A methionine in a loop near the C-terminus of bacterial 7-carboxy-7-deazaguanine synthase offers its flexible, greasy side chain to any protein that docks there. With a nearby phenylalanine, a pair of leucines and the flank of a helix, it forms the site addressed by an 81-residue helical minibinder. Every structure here is a model, and every gain, loss or tie is a computational estimate.

The target: MTAKIVEIFHSLQGEGLFLGQETTFVRFLGCNLFCSYCDTLYARDEKRAAEMTLDQVLSAVSLTAKPGQFVSLTGGEPLLWAKFVAGLGPRLRECGLRVYLETNGTLVKEMAVLSDKVDAVAMDIKPPSDCGQQLWDTHREFLELVKDRAFVKLVITSGILPDEVERAAGLVAGVGRGIPLVLQPASGELAPDMGLVRKYQAAASRQLDDVKIIFQMHKRWGVR

The starting binder: MDPRLRRLVRRLAEIARRLGLDADEVERLAERYDDPEAAGKFFDALNYMVNRVKDPEDFDLIERVAFRFWDEVIREARRRR

The two are predicted to dock like this:
Amino acid sequence: MTAKIVEIFHSLQGEGLFLGQETTFVRFLGCNLFCSYCDTLYARDEKRAAEMTLDQVLSAVSLTAKPGQFVSLTGGEPLLWAKFVAGLGPRLRECGLRVYLETNGTLVKEMAVLSDKVDAVAMDIKPPSDCGQQLWDTHREFLELVKDRAFVKLVITSGILPDEVERAAGLVAGVGRGIPLVLQPASGELAPDMGLVRKYQAAASRQLDDVKIIFQMHKRWGVR
Amino acid sequence: MDPRLRRLVRRLAEIARRLGLDADEVERLAERYDDPEAAGKFFDALNYMVNRVKDPEDFDLIERVAFRFWDEVIREARRRR
């Protein structure tokens, strides 16, 4: 069993609830969405990917990862490789590593195959203004599967609509009011007005217990 | 530590005090950017503050500190390689 891997590298986690923690990243090739805000477009370039076995990925991760640290399964969309991820997770745990899935929250059947083989999940909500699709029901189904170990991340671009922020907060609250919602301001040309991000935080907090603004550090500085 | 970052952290400490945090600890954590545990605690403090301040100028200061502090942490991580 193999997967196409764009890169494996060790760095500090630059986003989400585990920001600042030493993490080894495994970036999978491909994605099932084409979002207007995507800062990892190179993860779609097949020329950048190598075909790797489970043992080859484990060997590469072992060069830098230490027991107790996270290994981030990211990409593109890592759930395009769900069978491989399901095989990899237990092997990483046997090495004393914590398995962290970063996902666009759309591949529900694939997530069900993983079951409990990942320890933490960062699930995006992709609003129509970003991805051109109505994914609300799909995101809700995905979140139901992972609610005991997930936080939700919503990238706030200059193009996001207030109704989309309200809808995202309602979606998360409907699954569990205690599920953290992270509002992540976009970088670059799609960066939002920060006063507006604060207003979105206040609005979302009417429905949820834990709404945080967390900046995306590693993308702004070009650090992997 | 970058002198510009140190000046910003002093200003941040005033925000920290207004929010009920230990301002001296916030400054001390910033100076320990070469320790991943201390860096993590400093990011936790920044996230706590950015989510509670109301003034746009305070928000801007916290953002500026966050990005400059990240640069110091990454520079130190590269030096250890």
């Amino acid at each position: 069993m193999t997967a196409k891997i764009v890169e494996i590298f060790h760095s500090l986690q630059g986003e989400g609830l585990f920001l600042g923690q030493e993490t080894t990243f495994v970036r999978f090739l491909g994605c099932n969405l084409f979002c207007s805000y995507c800062d990892t477009l190179y993860a779609r370039d097949e020329k950048r990917a190598a075909e790797m076995t489970l043992d080859q990925v484990l060997s590469a991760v072992s060069l830098t990862a230490k027991p107790g640290q996270f290994v981030s399964l990211t990409g593109g969309e890592p759930l395009l490789w769900a069978k491989f991820v399901a095989g990899l997770g237990p092997r990483l745990r046997e090495c004393g590593l914590r398995v962290y899935l970063e996902t666009n929250g759309t591949l529900v059947k694939e997530m069900a195959v993983l079951s409990d083989k990942v320890d933490a999940v960062a699930m995006d909500i992709k609003p129509p203004s970003d991805c051109g699709q109505q994914l609300w029901d799909t995101h809700r189904e995905f979140l139901e599967l992972v609610k005991d170990r997930a936080f939700v991340k919503l990238v706030i671009t200059s193009g996001i609509l207030p109704d989309e922020v309200e809808r995202a907060a309602g979606l998360v609250a409907g699954v569990g009011r205690g599920i953290p919602l992270v509002l992540q301001p976009a970088s670059g040309e799609l960066a939002p007005d920060m006063g507006l991000v604060r207003k979105y935080q206040a609005a979302a907090s009417r429905q949820l217990d834990d709404v945080k603004i967390i900046f995306q550090m590693h993308k702004r500085w070009g650090v992997r | 530590m970058d002198p510009r970052l140190r000046r910003l952290v002093r200003r941040l400490a005033e925000i920290a005090r207004r929010l009920g945090l230990d301002a001296d600890e916030v400054e001390r954590l910033a100076e320990r950017y070469d320790d991943p545990e201390a860096a993590g605690k400093f990011f936790d403090a920044l996230n706590y503050m950015v989510n509670r301040v109301k003034d746009p100028e305070d928000f801007d200061l916290i953002e500026r500190v966050a990005f400059r502090f990240w640069d110091e942490v990454i520079r130190e991580a590269r030096r250890r390689r």

Each trial makes one or more swaps in the template, meaning the best design so far.

The first trial is N51→D. N51, on the binder's third helix, hydrogen bonds to the target's Q201 and the backbone of I213, and packs against K212 and I213. Judged against the template, the swap confers diminished predicted binding. The model finds no reliable placement for the variant. Aspartate keeps the shape of asparagine but cannot donate a hydrogen bond, which may be what this spot requires.

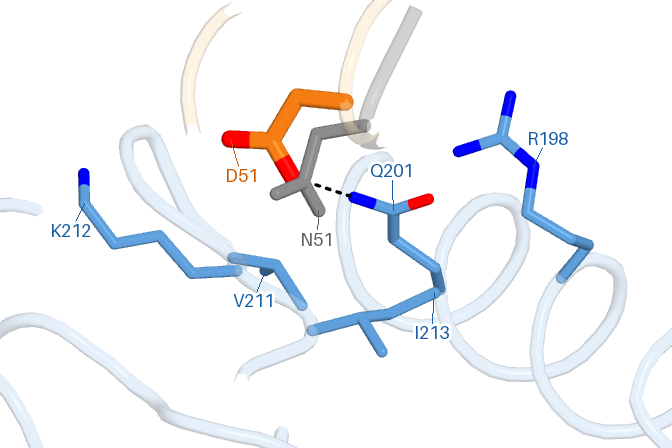
N51→D near the target's Q201, K212 and I213, with the old side chain gray, the new one orange and target residues blue. Here and below, any dashes link polar atoms that lie close in one sampled model; some don't hold up in repeat predictions, and the text doesn't count them.

Next comes F67→H/R81→Q. F67, on the binder's fourth helix, lies against the target's M217, R220 and W221, while the terminal R81 hydrogen bonds to the backbone of target H10. What the pair produces is tighter predicted binding, and it becomes the template. H67 keeps only M217, and Q81 grazes W221 and G222. Elsewhere, binder A77 meets W221 and binder R78 bonds to the backbone of R220. The helix end may settle more comfortably, though neither swap can be credited alone.

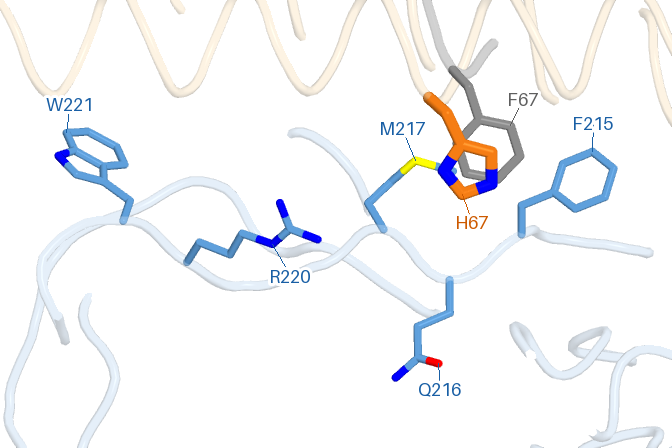
F67→H beside the target's M217, R220 and W221.

R78→E reverses the charge on the side chain holding the target's R220 backbone. Carrying it, the binder forms a modelled interaction that roughly matches the template's, so R78 stays. The glutamate bonds to the backbone of G222 instead, suggesting that this stretch of target accepts either charge.

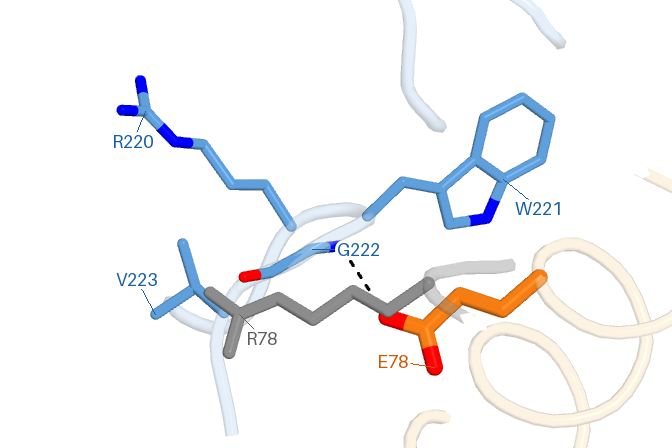
R78→E with target residues R220 through V223.

F43→K replaces a third-helix ring that rests on the target's L19. With this swap, predicted binding comes out far weaker. No convincing complex emerges, probably because a charged amine is a poor cover for leucine.

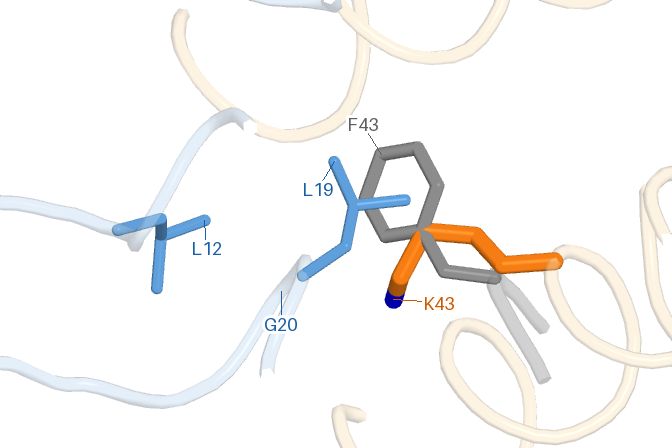
F43→K near the target's L12, L19 and G20.

W70→F alters a fourth-helix residue nestled among the target's L12, Q13, G14 and M217. It confers improved computed binding and is carried forward. Phenylalanine touches the same residues, while binder V50 picks up I213 and binder I74 picks up L12, although R78 loses its bond to R220. The smaller ring may let the neighbors seat more closely.

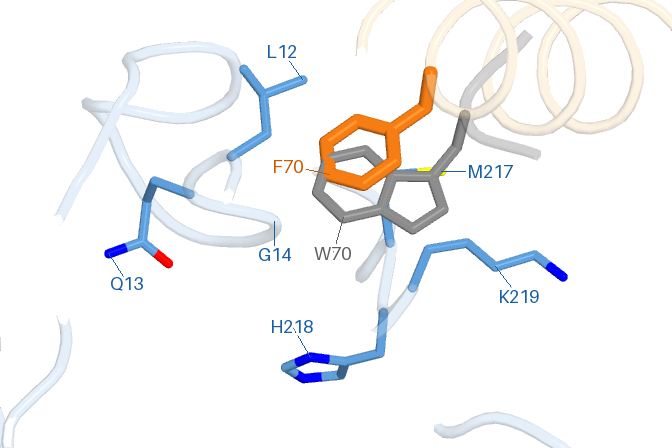
W70→F among the target's L12, Q13, G14 and M217.

In E63→F, the outgoing glutamate packs on the target's F215, and in the starting design it also formed a salt bridge with R220. What the swap produces is much weaker predicted binding. The new ring touches both F215 and R220, but the whole binder shifts. Its bulk, or the loss of negative charge near the arginine, could be responsible.

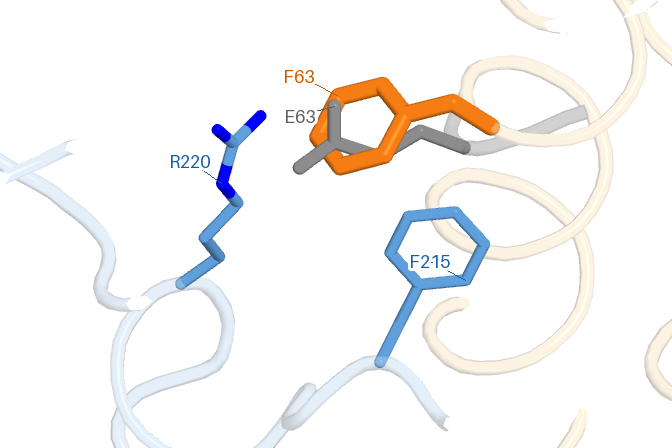
E63→F beside the target's F215 and R220.

I74→Y changes a binder residue in contact with the target's L12 and W221. Carrying it, the binder is expected to hold about as well as the template, which stands. Tyrosine keeps L12 but gives up W221, so the added size seems to buy nothing.

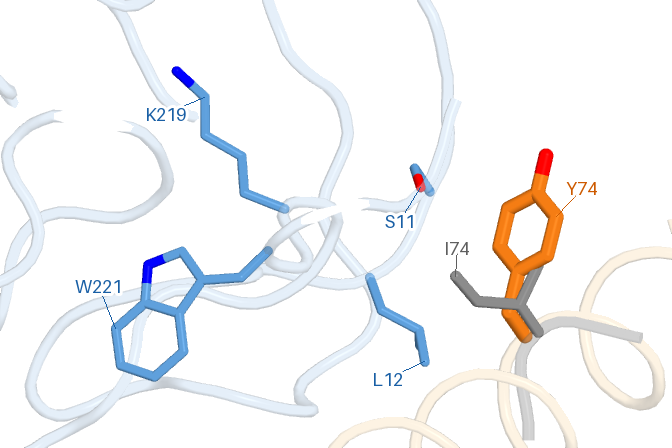
I74→Y near the target's S11, L12 and W221.

H67→K revisits the histidine lying on the target's M217. With lysine, computed binding comes out about equal, and histidine remains. K67 turns to the target's H218, packing and hydrogen bonding there in what looks like an even trade.

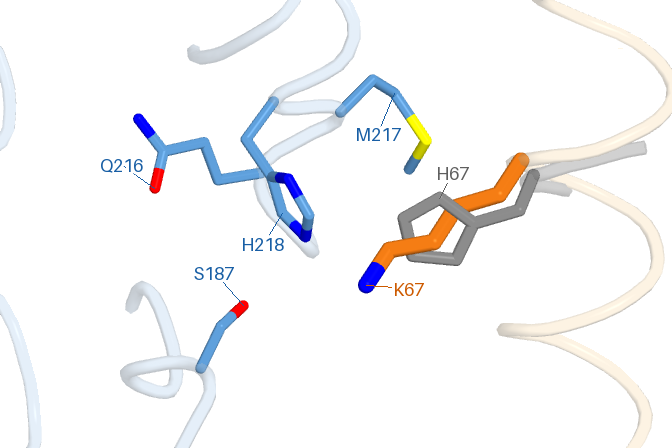
H67→K with the target's M217 and H218.

A77→L enlarges a fourth-helix residue that only brushes the target's E22. Judged against the template, it confers greatly improved predicted binding, and the leucine is adopted. L77 packs against H10, S11 and E22 on the target's strands, apparently filling space that alanine left empty. Even these polar residues have carbon surfaces for a leucine to cover.

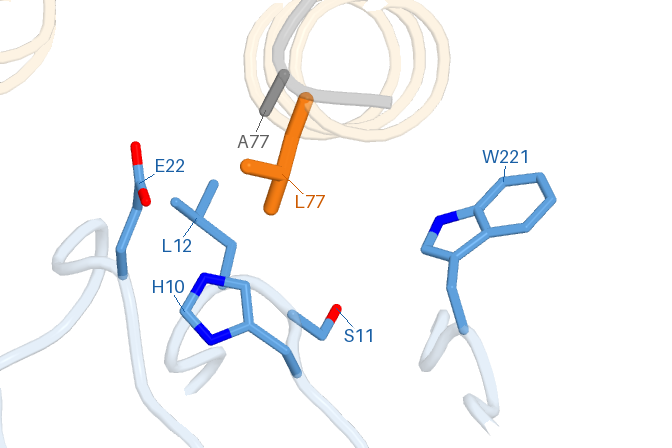
A77→L facing the target's H10, S11 and E22.

R78→F targets the neighboring arginine, now hydrogen bonded to the backbone of the target's W221. What it produces is essentially unaltered predicted binding, so it is set aside. The ring packs on W221 instead. Taken with the glutamate result, this suggests a permissive position at the rim.

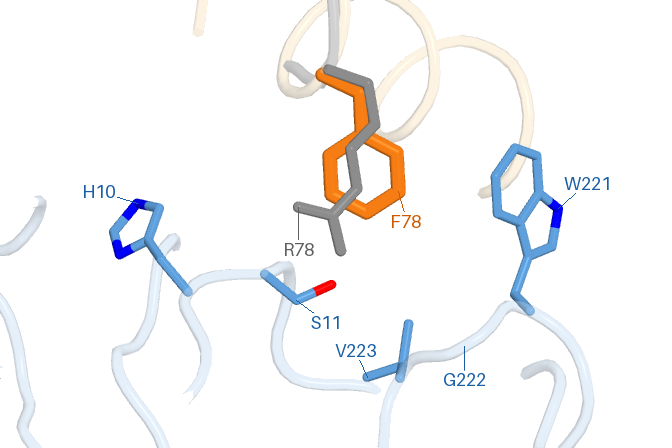
R78→F near the target's W221, G222 and V223.

H67→L puts an aliphatic side chain where histidine meets the target's M217. The modelled interaction about matches that of the unchanged template. Leucine makes the same contact, and since lysine also tied, this position seems to have little preference among the three.

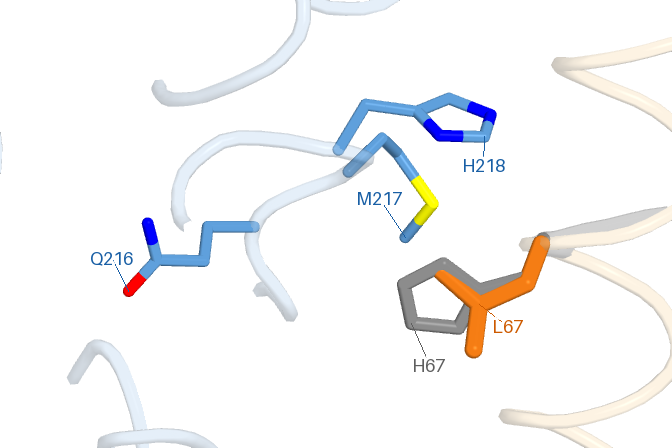
H67→L with the target's Q216, M217 and H218.

F59→W sits early in the fourth helix, where phenylalanine touches M194 and R198 on a target helix. With tryptophan, predicted binding comes out stronger, giving a new template. W59 keeps M194, leaves R198 and reaches V197, I213 and F215, while binder P56 also meets M194. The larger ring system probably spans the hydrophobic gap between the target's helix and strand.

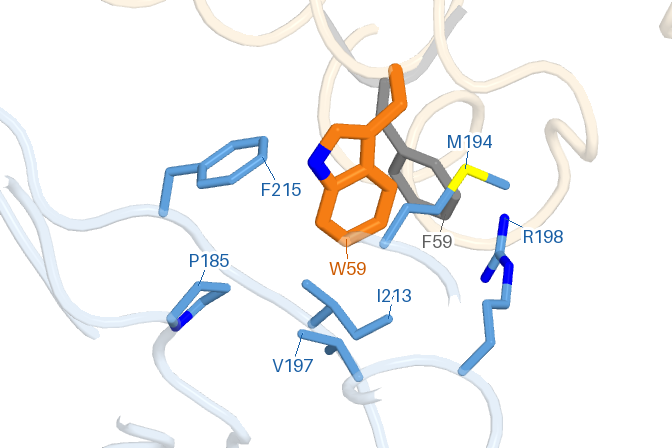
F59→W among the target's M194, V197, R198, I213 and F215.

A66→S adds a hydroxyl to a small binder residue resting on the target's M217. It confers no appreciable change in computed binding, and alanine is retained. Serine keeps the contact, perhaps because small size matters more here than polarity.

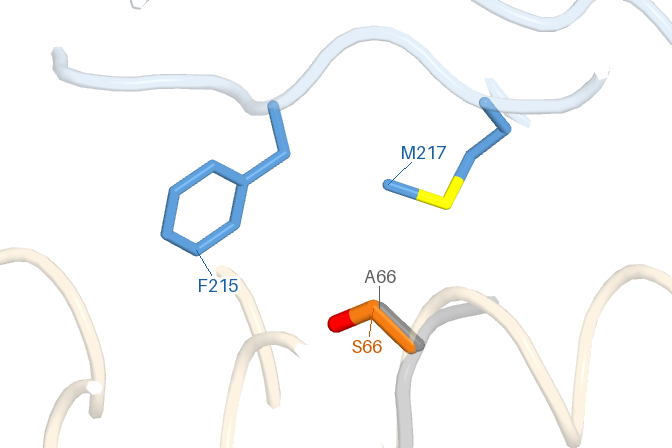
A66→S beside the target's F215 and M217.

V53→K/F70→L changes two separate places. V53, in a binder loop, hydrogen bonds through its backbone to the target's R198, while F70 covers L12, Q13, G14, L19 and M217. What the combination produces is far weaker predicted binding. The model cannot dock it with confidence. Lysine may repel R198, or leucine may underfill the ring's place, and this trial cannot separate the two.

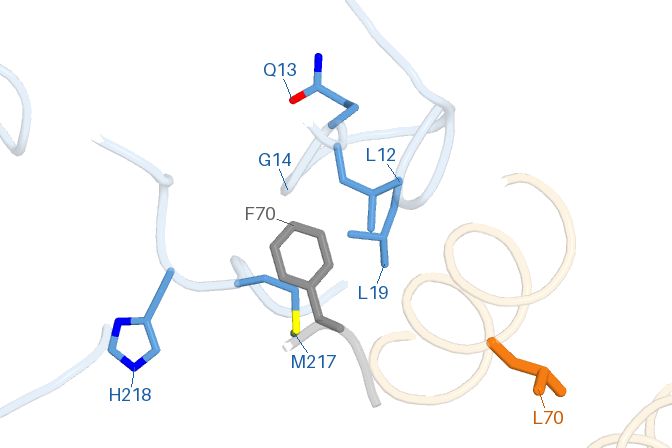
F70→L near the target's L12, G14, L19 and M217, with the variant laid onto the earlier design's pose.

P56→L/I74→M involves both ends of the fourth helix, where P56 touches the target's M194 and I74 its L12. Carrying both, the binder forms a much weaker modelled interaction than the template. L56 only skims R198, and M74 only skims S11. Binder N51 loses a backbone bond to R198, W59 loses V197 and L77 loses H10. The helix seems to sit less snugly, though either swap could be the cause.

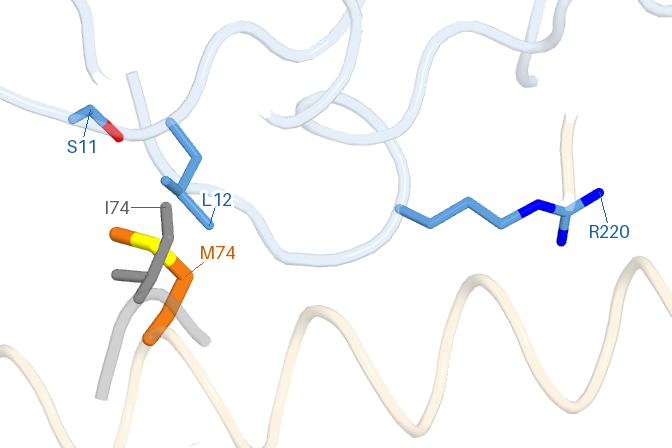
I74→M near the target's S11, L12 and R220.

W59→M exchanges the ring system lying on the target's M194, V197, I213 and F215 for a flexible chain. With methionine, predicted binding comes out weaker, so tryptophan stays. M59 touches just M194 and R198, as phenylalanine did, which supports the idea that tryptophan's breadth is what helps.

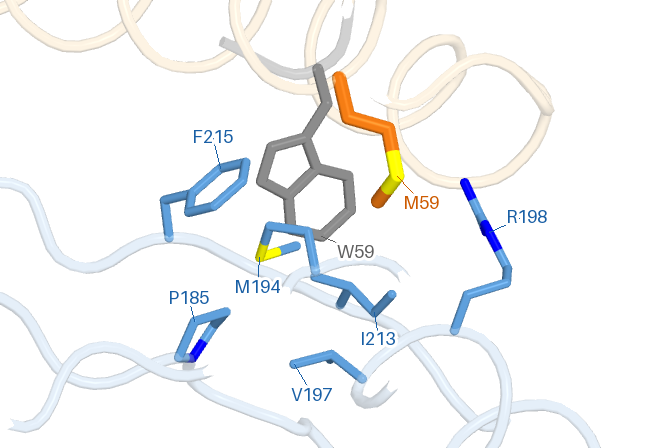
W59→M among the target's M194, V197, R198, I213 and F215.

The best design overall carries F59→W/F67→H/W70→F/A77→L/R81→Q. It is predicted to bind far better than the starting binder, with a confidently modelled interface.

Its sequence: MDPRLRRLVRRLAEIARRLGLDADEVERLAERYDDPEAAGKFFDALNYMVNRVKDPEDWDLIERVAHRFFDEVIRELRRRQ

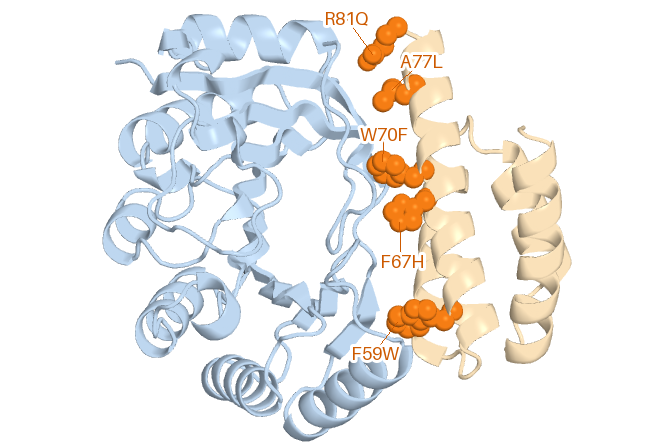
The final complex, with the target pale blue, the binder pale orange and side chains that differ from the start as orange spheres.

For this target, the predictions favor hydrophobic side chains sized to each patch. That means tryptophan at binder position 59 across the target's M194, V197, I213 and F215, phenylalanine at 70 between L12 and M217, and leucine at 77 against H10, S11 and E22. They also favor keeping the binder's F43 over target L19, its N51 bonded to Q201 and the I213 backbone, and its E63 beside F215. Binder positions 66, 67 and 78 leave some freedom, and 74 tolerates tyrosine. The computed results argue against lysine at 43, aspartate at 51, phenylalanine at 63 and methionine at 59, and against V53→K/F70→L and P56→L/I74→M as pairs.